Client: The target is a bacterial VapC family toxin from a type II toxin-antitoxin system.

Target sequence: MEYLVDTNLLFDYYRGNQSAKNYFDMLKEGKVKFSISVITESEIWYGIKDDAELLYWLALIDQVECINVDSKIARKAGDIFKKYGHYMGKTKKNDYRFMGDAFIAATAHVCDLKLLTANIKHFKQLESRDIIDCEAYSPDD

Starting minibinder sequence: NEPLISPAEALAEISRAFEEAFASGEDRVLQRALDLAVRLVRRVKRQASREGSEAAEREFLSLQRRAARYVFRRFEVILELRQ

A model of the two together, with the target as the first chain:
Amino acid sequence: MEYLVDTNLLFDYYRGNQSAKNYFDMLKEGKVKFSISVITESEIWYGIKDDAELLYWLALIDQVECINVDSKIARKAGDIFKKYGHYMGKTKKNDYRFMGDAFIAATAHVCDLKLLTANIKHFKQLESRDIIDCEAYSPDD
Amino acid sequence: NEPLISPAEALAEISRAFEEAFASGEDRVLQRALDLAVRLVRRVKRQASREGSEAAEREFLSLQRRAARYVFRRFEVILELRQ
């Protein structure tokens, strides 16, 4: 199984969340593969608070494949956000605040990856339309 | 100013501290190893910046990546201890 993973799974693993640990155990066993979007990577770098956290993320990022945004993904993200942005929190015509989720969905679609997320609500309508395939994990344990 | 330390010397100190910390399994010893790694990586970073050469930058980035592996292993050890 090849997953596109979000920042929340990676951060929940850092916090010791058991559901996240179970997915990482599968990664170590070779049963799954993780990719992240370059958009997710940028969110990680933005959120780093200190040098200890930086060292952790450097090692973690080396274990996943980072997928760049090319023109095909960018065009798909624009189309997804135009048609379905309101399911992702868009409230106005020029509201770009949640465009990152459209890039995540576009990456999963173009690369044929299953989106693994704790925030399934933003992506359910895309899955119902066969745009992406998603799996929810529980951040609570 | 602070004495110079080679990236190889910094790595040797970091490696020794973590190997001792992993053997102990104690949170306090693991934390001290992390704190040492952070300090030595910063020190080598400052030295590389003052030198400004590509070779110094490559050596710094190599140290940083190798220290990161110890820090990640520390996290995994702590996670296992909390089960």
């Amino acid at each position: 199984m090849e997953y596109l993973v979000d920042t929340n799974l990676l951060f929940d693993y850092y916090r010791g969340n058991q559901s996240a640990k179970n997915y990482f155990d599968m990664l170590k066993e070779g049963k799954v593969k993780f990719s992240i979007s370059v958009i997710t990577e940028s969110e990680i770098w933005y959120g780093i608070k200190d040098d200890a956290e930086l060292l952790y993320w450097l090692a973690l990022i080396d274990q996943v494949e980072c997928i760049n945004v090319d023109s095909k993904i960018a065009r798909k993200a624009g189309d997804i956000f135009k048609k379905y942005g309101h399911y992702m929190g868009k409230t106005k015509k020029n509201d770009y605040r949640f465009m990152g989720d459209a890039f995540i969905a576009a990456t999963a679609h173009v690369c044929d990856l299953k989106l693994l997320t704790a925030n399934i609500k933003h992506f359910k309508q895309l899955e119902s339309r066969d745009i992406i395939d998603c799996e929810a994990y529980s951040p609570d344990d | 100013n602070e004495p110079l330390i080679s990236p190889a010397e910094a790595l040797a100190e970091i490696s020794r501290a973590f190997e001792e910390a992993f053997a102990s399994g104690e949170d306090r010893v693991l934390q001290r190893a992390l704190d040492l790694a952070v300090r030595l990586v910063r020190r080598v970073k400052r030295q590389a910046s003052r030198e400004g050469s590509e070779a110094a930058e490559r050596e710094f980035l190599s140290l940083q990546r190798r220290a990161a592996r110890y820090v990640f292993r520390r996290f995994e050890v702590i996670l296992e201890l909390r089960q």

Consultant: Every structure here, and every verdict on whether an edit strengthens, weakens or maintains binding, is computed rather than measured.

Client: What does V38T do to the binder in the first trial?

Consultant: It scores far below the starting design, which stays as the template, meaning the best design so far. V38, on binder helix 2, packs against the target's D51 and A52, but with threonine there is no reliable pose. Threonine is similar in shape but trades a methyl for a hydroxyl, so the site probably favors a fully nonpolar side chain.

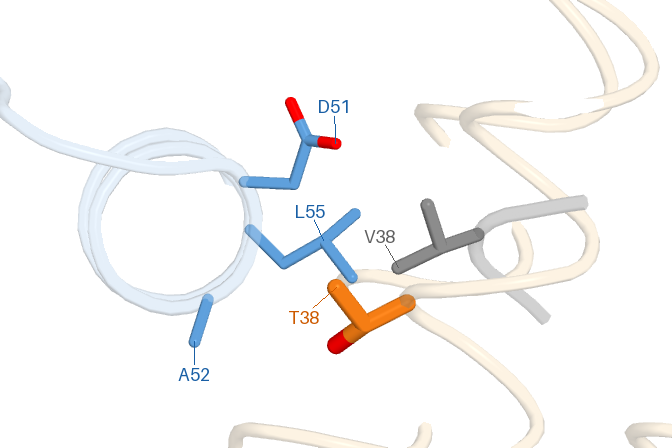
V38T beside target D51, A52 and L55, with the old side chain gray, the new one orange and target residues blue. In every panel, a dashed line is a polar contact in that particular model; the discussion ignores those that don't recur across predictions.

Client: What about A68K with F72I, both on helix 3?

Consultant: The pair scores far below the template. A68 lies against target L55 and A59, while F72 spreads across target Y13, Y56, A59, L60 and Q63. The variant has no dependable placement. Lysine brings length and charge to a nonpolar patch, and isoleucine covers less surface than the ring, so either could be responsible.

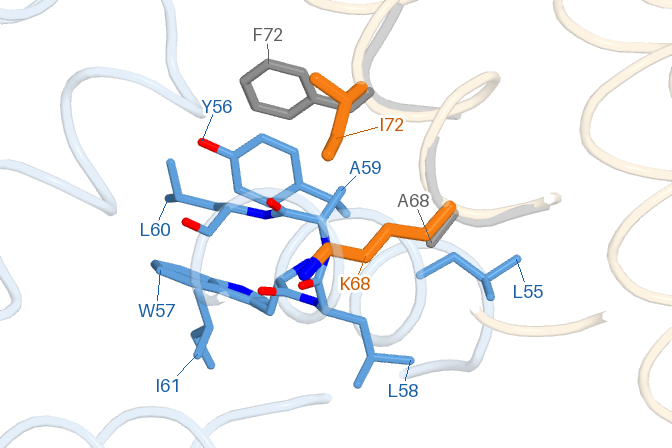
A68K and F72I overlaid on the template's pose, near target L55, Y56, A59 and L60.

Client: How do Q64Y and A68W fare together?

Consultant: They score far below the template. Binder Q64 rests on target L58, one helical turn from A68. With both replaced, the binder's position becomes uncertain. Two large rings may crowd the target helix, though their effects cannot be separated.

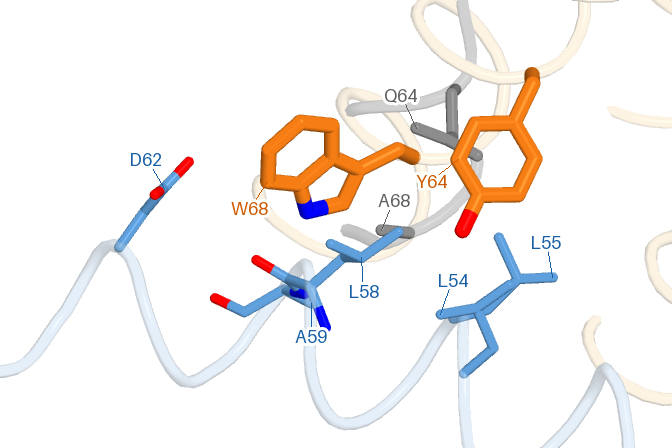
Q64Y and A68W with target L54, L55, L58, A59 and D62.

Client: And V71L alone?

Consultant: This edit also scores far below the template. V71, on helix 3, nestles against target L55 and Y56, and the leucine variant yields no convincing complex. Leucine is just as nonpolar but longer and differently branched, which suggests that the exact shape matters here.

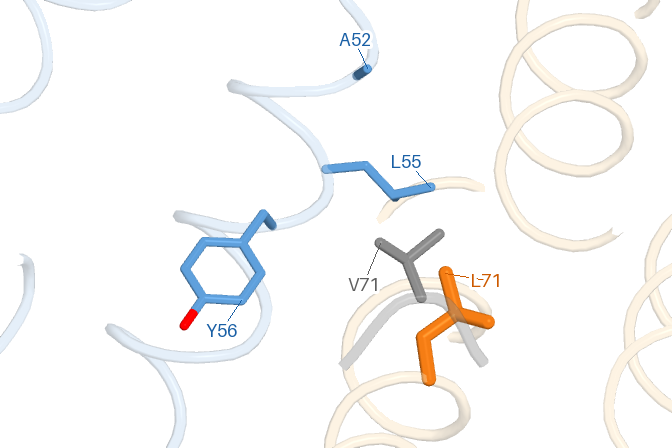
V71L beside target A52, L55 and Y56.

Client: What happens with F72K and F75L?

Consultant: The result scores far below the template. The two binder rings share target Y13 and Y56, and F75 also reaches Y14. Without them, no trustworthy pose emerges. Flat rings suit a patch of tyrosines, and a charged lysine and a smaller leucine plausibly cover it less well.

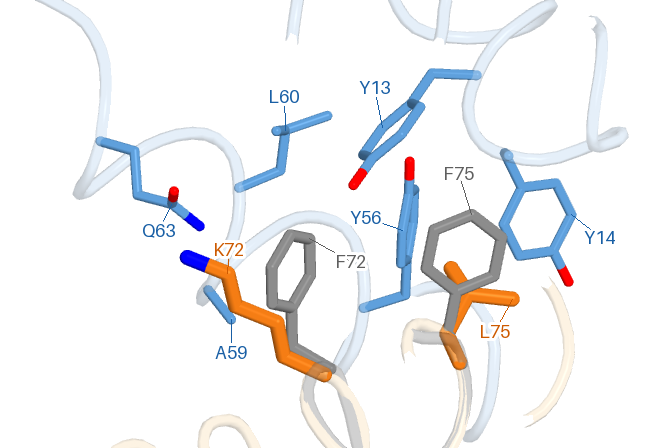
F72K and F75L overlaid on the template's pose, among target Y13, Y14, Y56, A59, L60 and Q63.

Client: What does E76K do?

Consultant: On its own, it scores far below the template. E76, on helix 3, forms a salt bridge with target K28, whereas the lysine variant cannot be placed with confidence. Losing that attraction is the likely cause, perhaps compounded by two positive charges facing each other.

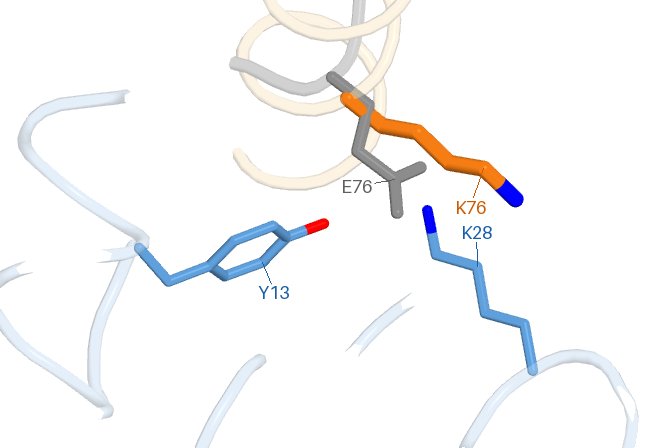
E76K overlaid on the template's pose, with target Y13 and K28.

Client: Where does a trial of L34V with A68L land?

Consultant: It scores far below the template. L34, on helix 2, leans on target A52, and A68 on target L55 and A59. The edited binder has no well-defined pose. Both new residues are nonpolar, so fit is the likelier problem: valine may fall short, or leucine may take up too much room.

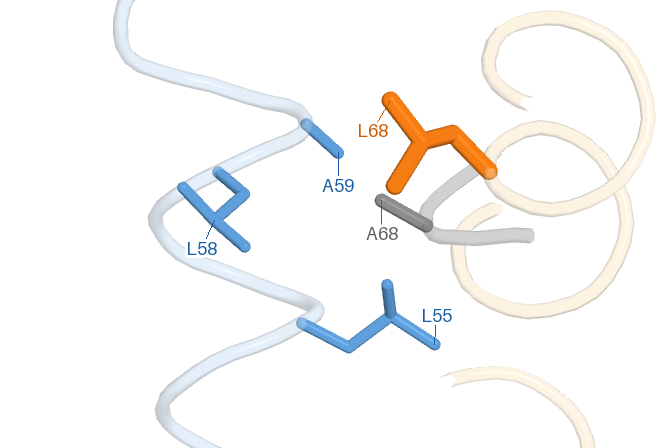
The A68L edit beside target L55, L58 and A59.

Client: How about A68N and V71T?

Consultant: Together they score far below the template. Binder A68 and V71 both press on target L55, and the docking becomes unreliable once they change. Each edit puts a polar group against a hydrocarbon surface, where it would probably shed water without gaining a hydrogen bond partner.

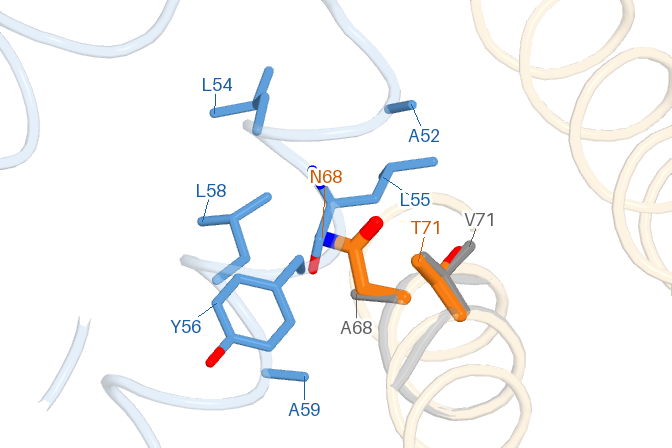
A68N and V71T overlaid on the template's pose, near target A52, L55, Y56 and A59.

Client: What comes of V38A with A68I?

Consultant: That combination scores far below the template, with no credible binding arrangement. Alanine removes two methyl groups from the contact with target D51 and A52, while isoleucine adds bulk against target L55 and A59. A gap at one site or crowding at the other could explain it.

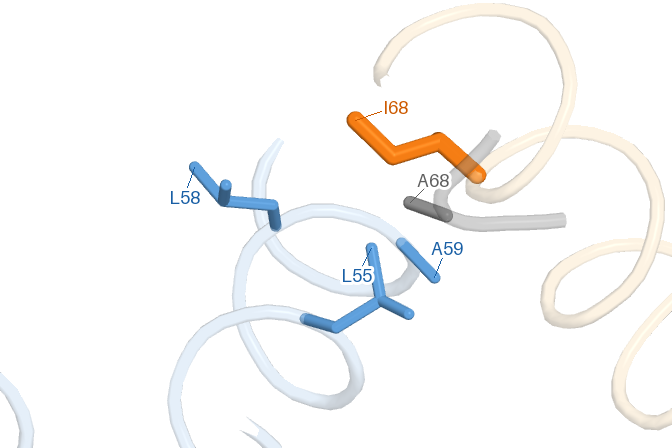
The A68I edit beside target L55, L58 and A59.

Client: And V71D with F72Q?

Consultant: This variant scores far below the template. Binder V71 and F72 form a continuous nonpolar surface over target L55, Y56 and their neighbors. With an acid and an amide there, the model settles on no pose. Burying aspartate's charge would be costly, and glutamine lacks the ring's broad face.

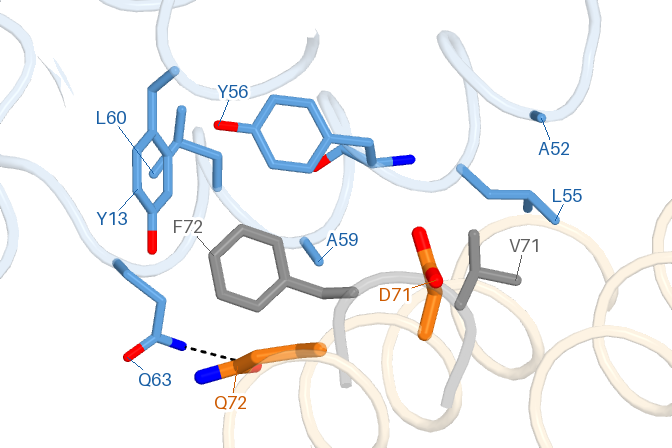
V71D and F72Q with target Y13, A52, L55, Y56, A59, L60 and Q63.

Client: What about E76L and L79Y?

Consultant: They score far below the template. E76 pairs with target K28, and L79, near the end of helix 3, lies on target Y13 and the loop residue G16. The variant's placement is doubtful. Leucine cannot form the salt bridge, which fits the E76K result, so this says little about tyrosine at position 79.

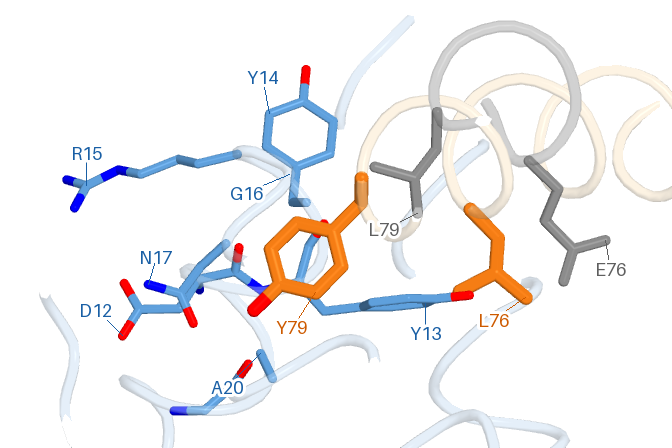
E76L and L79Y overlaid on the template's pose, near target D12, Y13, Y14, G16 and N17.

Client: How do L79Q and E80D do?

Consultant: The pair scores far above the template and replaces it, so both edits carry forward. Where binder L79 packed against target Y13 and G16, Q79 hydrogen bonds to the backbone of Y13 and lies against target K21. Binder E80 had a salt bridge with K21, while the shorter D80 holds no consistent contact in this model. An amide suits an exposed backbone group in a way leucine cannot, so the new hydrogen bond is a plausible source of the predicted gain. Neither edit is tested alone, however.

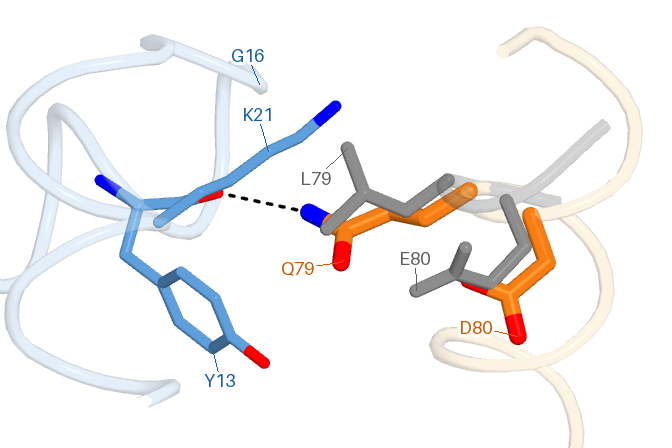
L79Q and E80D with target Y13, G16 and K21.

Client: What does R69Y do on that template?

Consultant: It scores above the template, and Y69 carries forward alongside Q79 and D80. At this helix 3 position, arginine and tyrosine both only graze target A59, so the contacts do not explain the improvement.

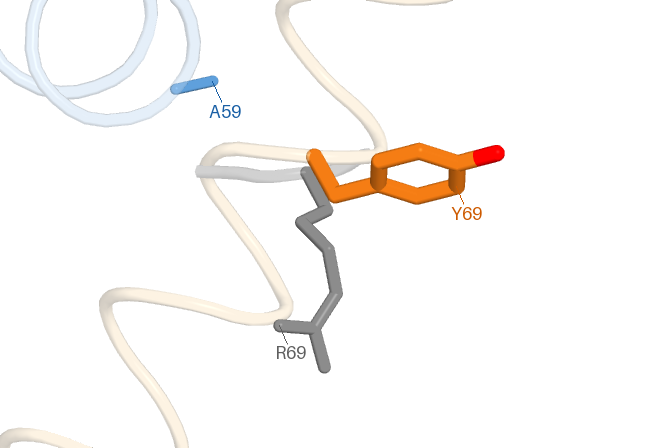
R69Y beside target A59.

Client: What is the effect of R42L?

Consultant: The edit scores far below the template. R42, on helix 2, forms a salt bridge with target D51. Leucine still touches D51 but offers nothing to its negative charge. Since this is the only edit, the charge pairing appears to matter much more than simply covering the aspartate.

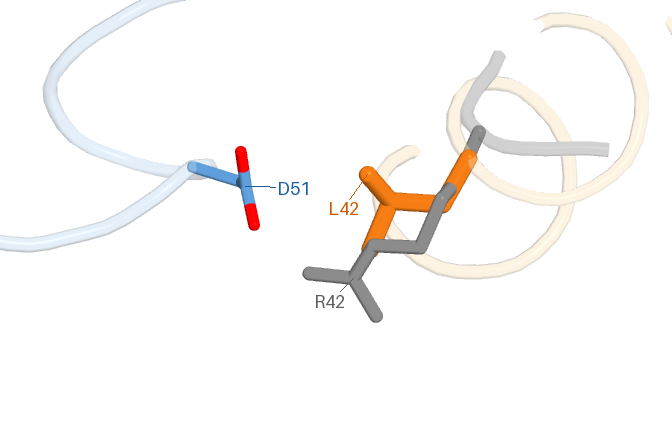
R42L beside target D51.

Client: And Y69I?

Consultant: It scores about level with the template, so Y69 stays. Isoleucine, like tyrosine, just brushes target A59. The ring and hydroxyl therefore seem dispensable. The earlier gain may come from removing arginine or from having a more hydrophobic residue there, but that is an inference.

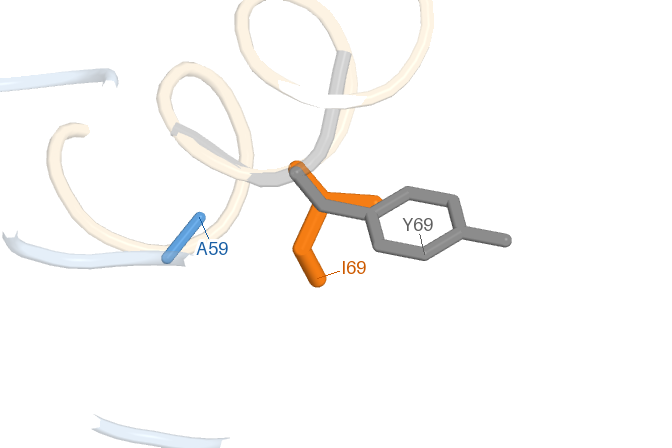
Y69I beside target A59.

Client: What happens with F72P and F75Y?

Consultant: This trial scores far below the template. Both binder phenylalanines pack on the patch around target Y13 and Y56, and the variant has no secure pose. Proline removes an aromatic ring and tends to break a helix, which could mask whatever the added hydroxyl at position 75 does.

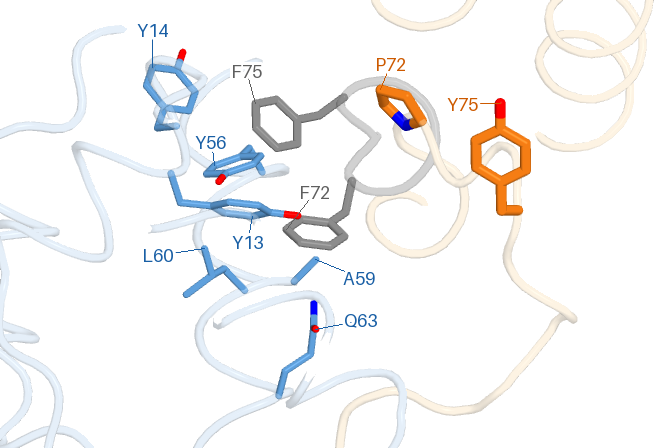
F72P and F75Y overlaid on the template's pose, among target Y13, Y14, Y56, A59, L60 and Q63.

Client: How about R65Q with F72Y?

Consultant: The two score far below the template. In the current template, R65 on helix 3 forms a salt bridge with target D62, and F72 keeps its broad contact. After the edits, the complex is no longer reliably modelled. Glutamine gives up the charge, and tyrosine adds a hydroxyl to a largely nonpolar site. Either might account for the drop.

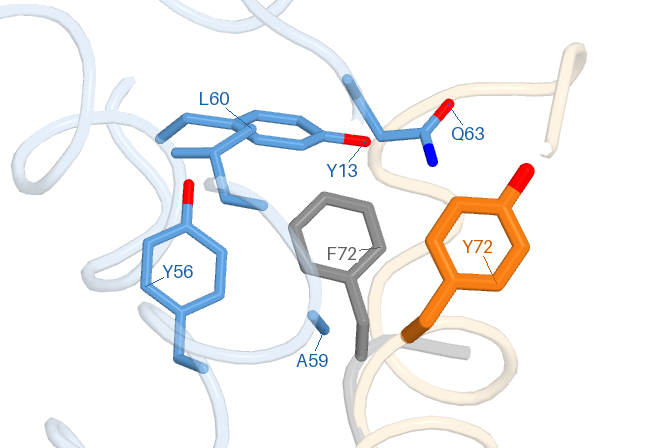
The F72Y edit among target Y13, Y56, A59, L60 and Q63.

Client: And A68V with D80L?

Consultant: That variant scores far below the template and lacks a clear pose. Binder D80 does form a salt bridge with target K21 in the current template, although it had no lasting contact when first introduced. Leucine cannot keep that pairing, and valine adds branching where A68 meets target L55 and A59. Their shares of the loss are unknown.

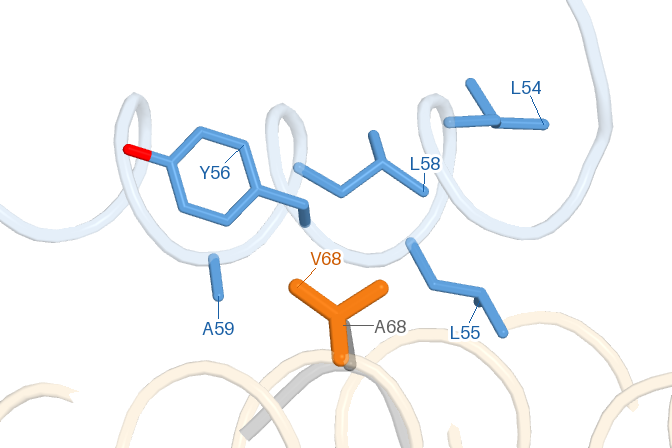
The A68V edit overlaid on the template's pose, near target L54, L55, Y56, L58 and A59.

Client: Which design is best overall?

Consultant: The one carrying R69Y, L79Q and E80D. It scores far above the starting design, and its interface is predicted with confidence.

Final sequence: NEPLISPAEALAEISRAFEEAFASGEDRVLQRALDLAVRLVRRVKRQASREGSEAAEREFLSLQRRAAYYVFRRFEVIQDLRQ

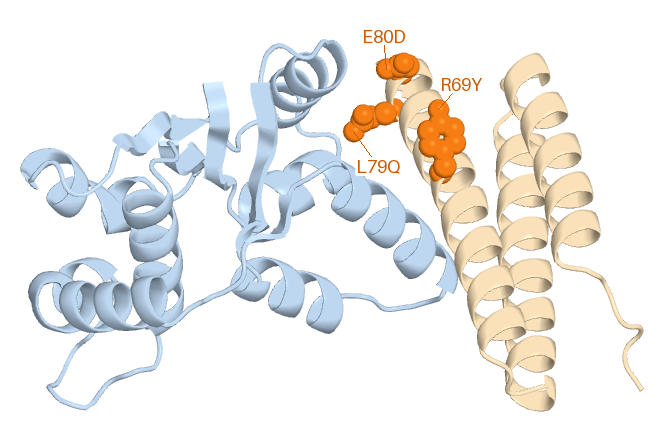
The final complex, with the target pale blue, the binder pale orange and the side chains that differ from the start as orange spheres.

Client: What does this target want from a binder?

Consultant: The predictions favor a closely fitted nonpolar core with charge pairs around it. On binder helix 3, that means A68 against target L55 and A59, V71 against L55 and Y56, and F72 and F75 over the patch around Y13 and Y56. Binder Q64 adds a contact with target L58, and on helix 2, L34 and V38 cover target A52. Single edits support valine at both 38 and 71. Every variant that enlarges A68 or replaces F72 scores far below its template, though each also carries a second edit.

Around that core, the predictions favor binder R42 opposite target D51 and binder E76 opposite target K28, each backed by a single edit. Binder R65 with target D62, and binder D80 with target K21, follow the same pattern on weaker evidence. Glutamine at 79, favored in combination with D80, reaches the backbone of target Y13. At 69, tyrosine or isoleucine is preferred to arginine, despite little contact.

The changes to avoid, on these predictions, are polar groups in the core, extra bulk at 68 or 71, loss of the phenylalanine rings, and removal or reversal of the paired charges.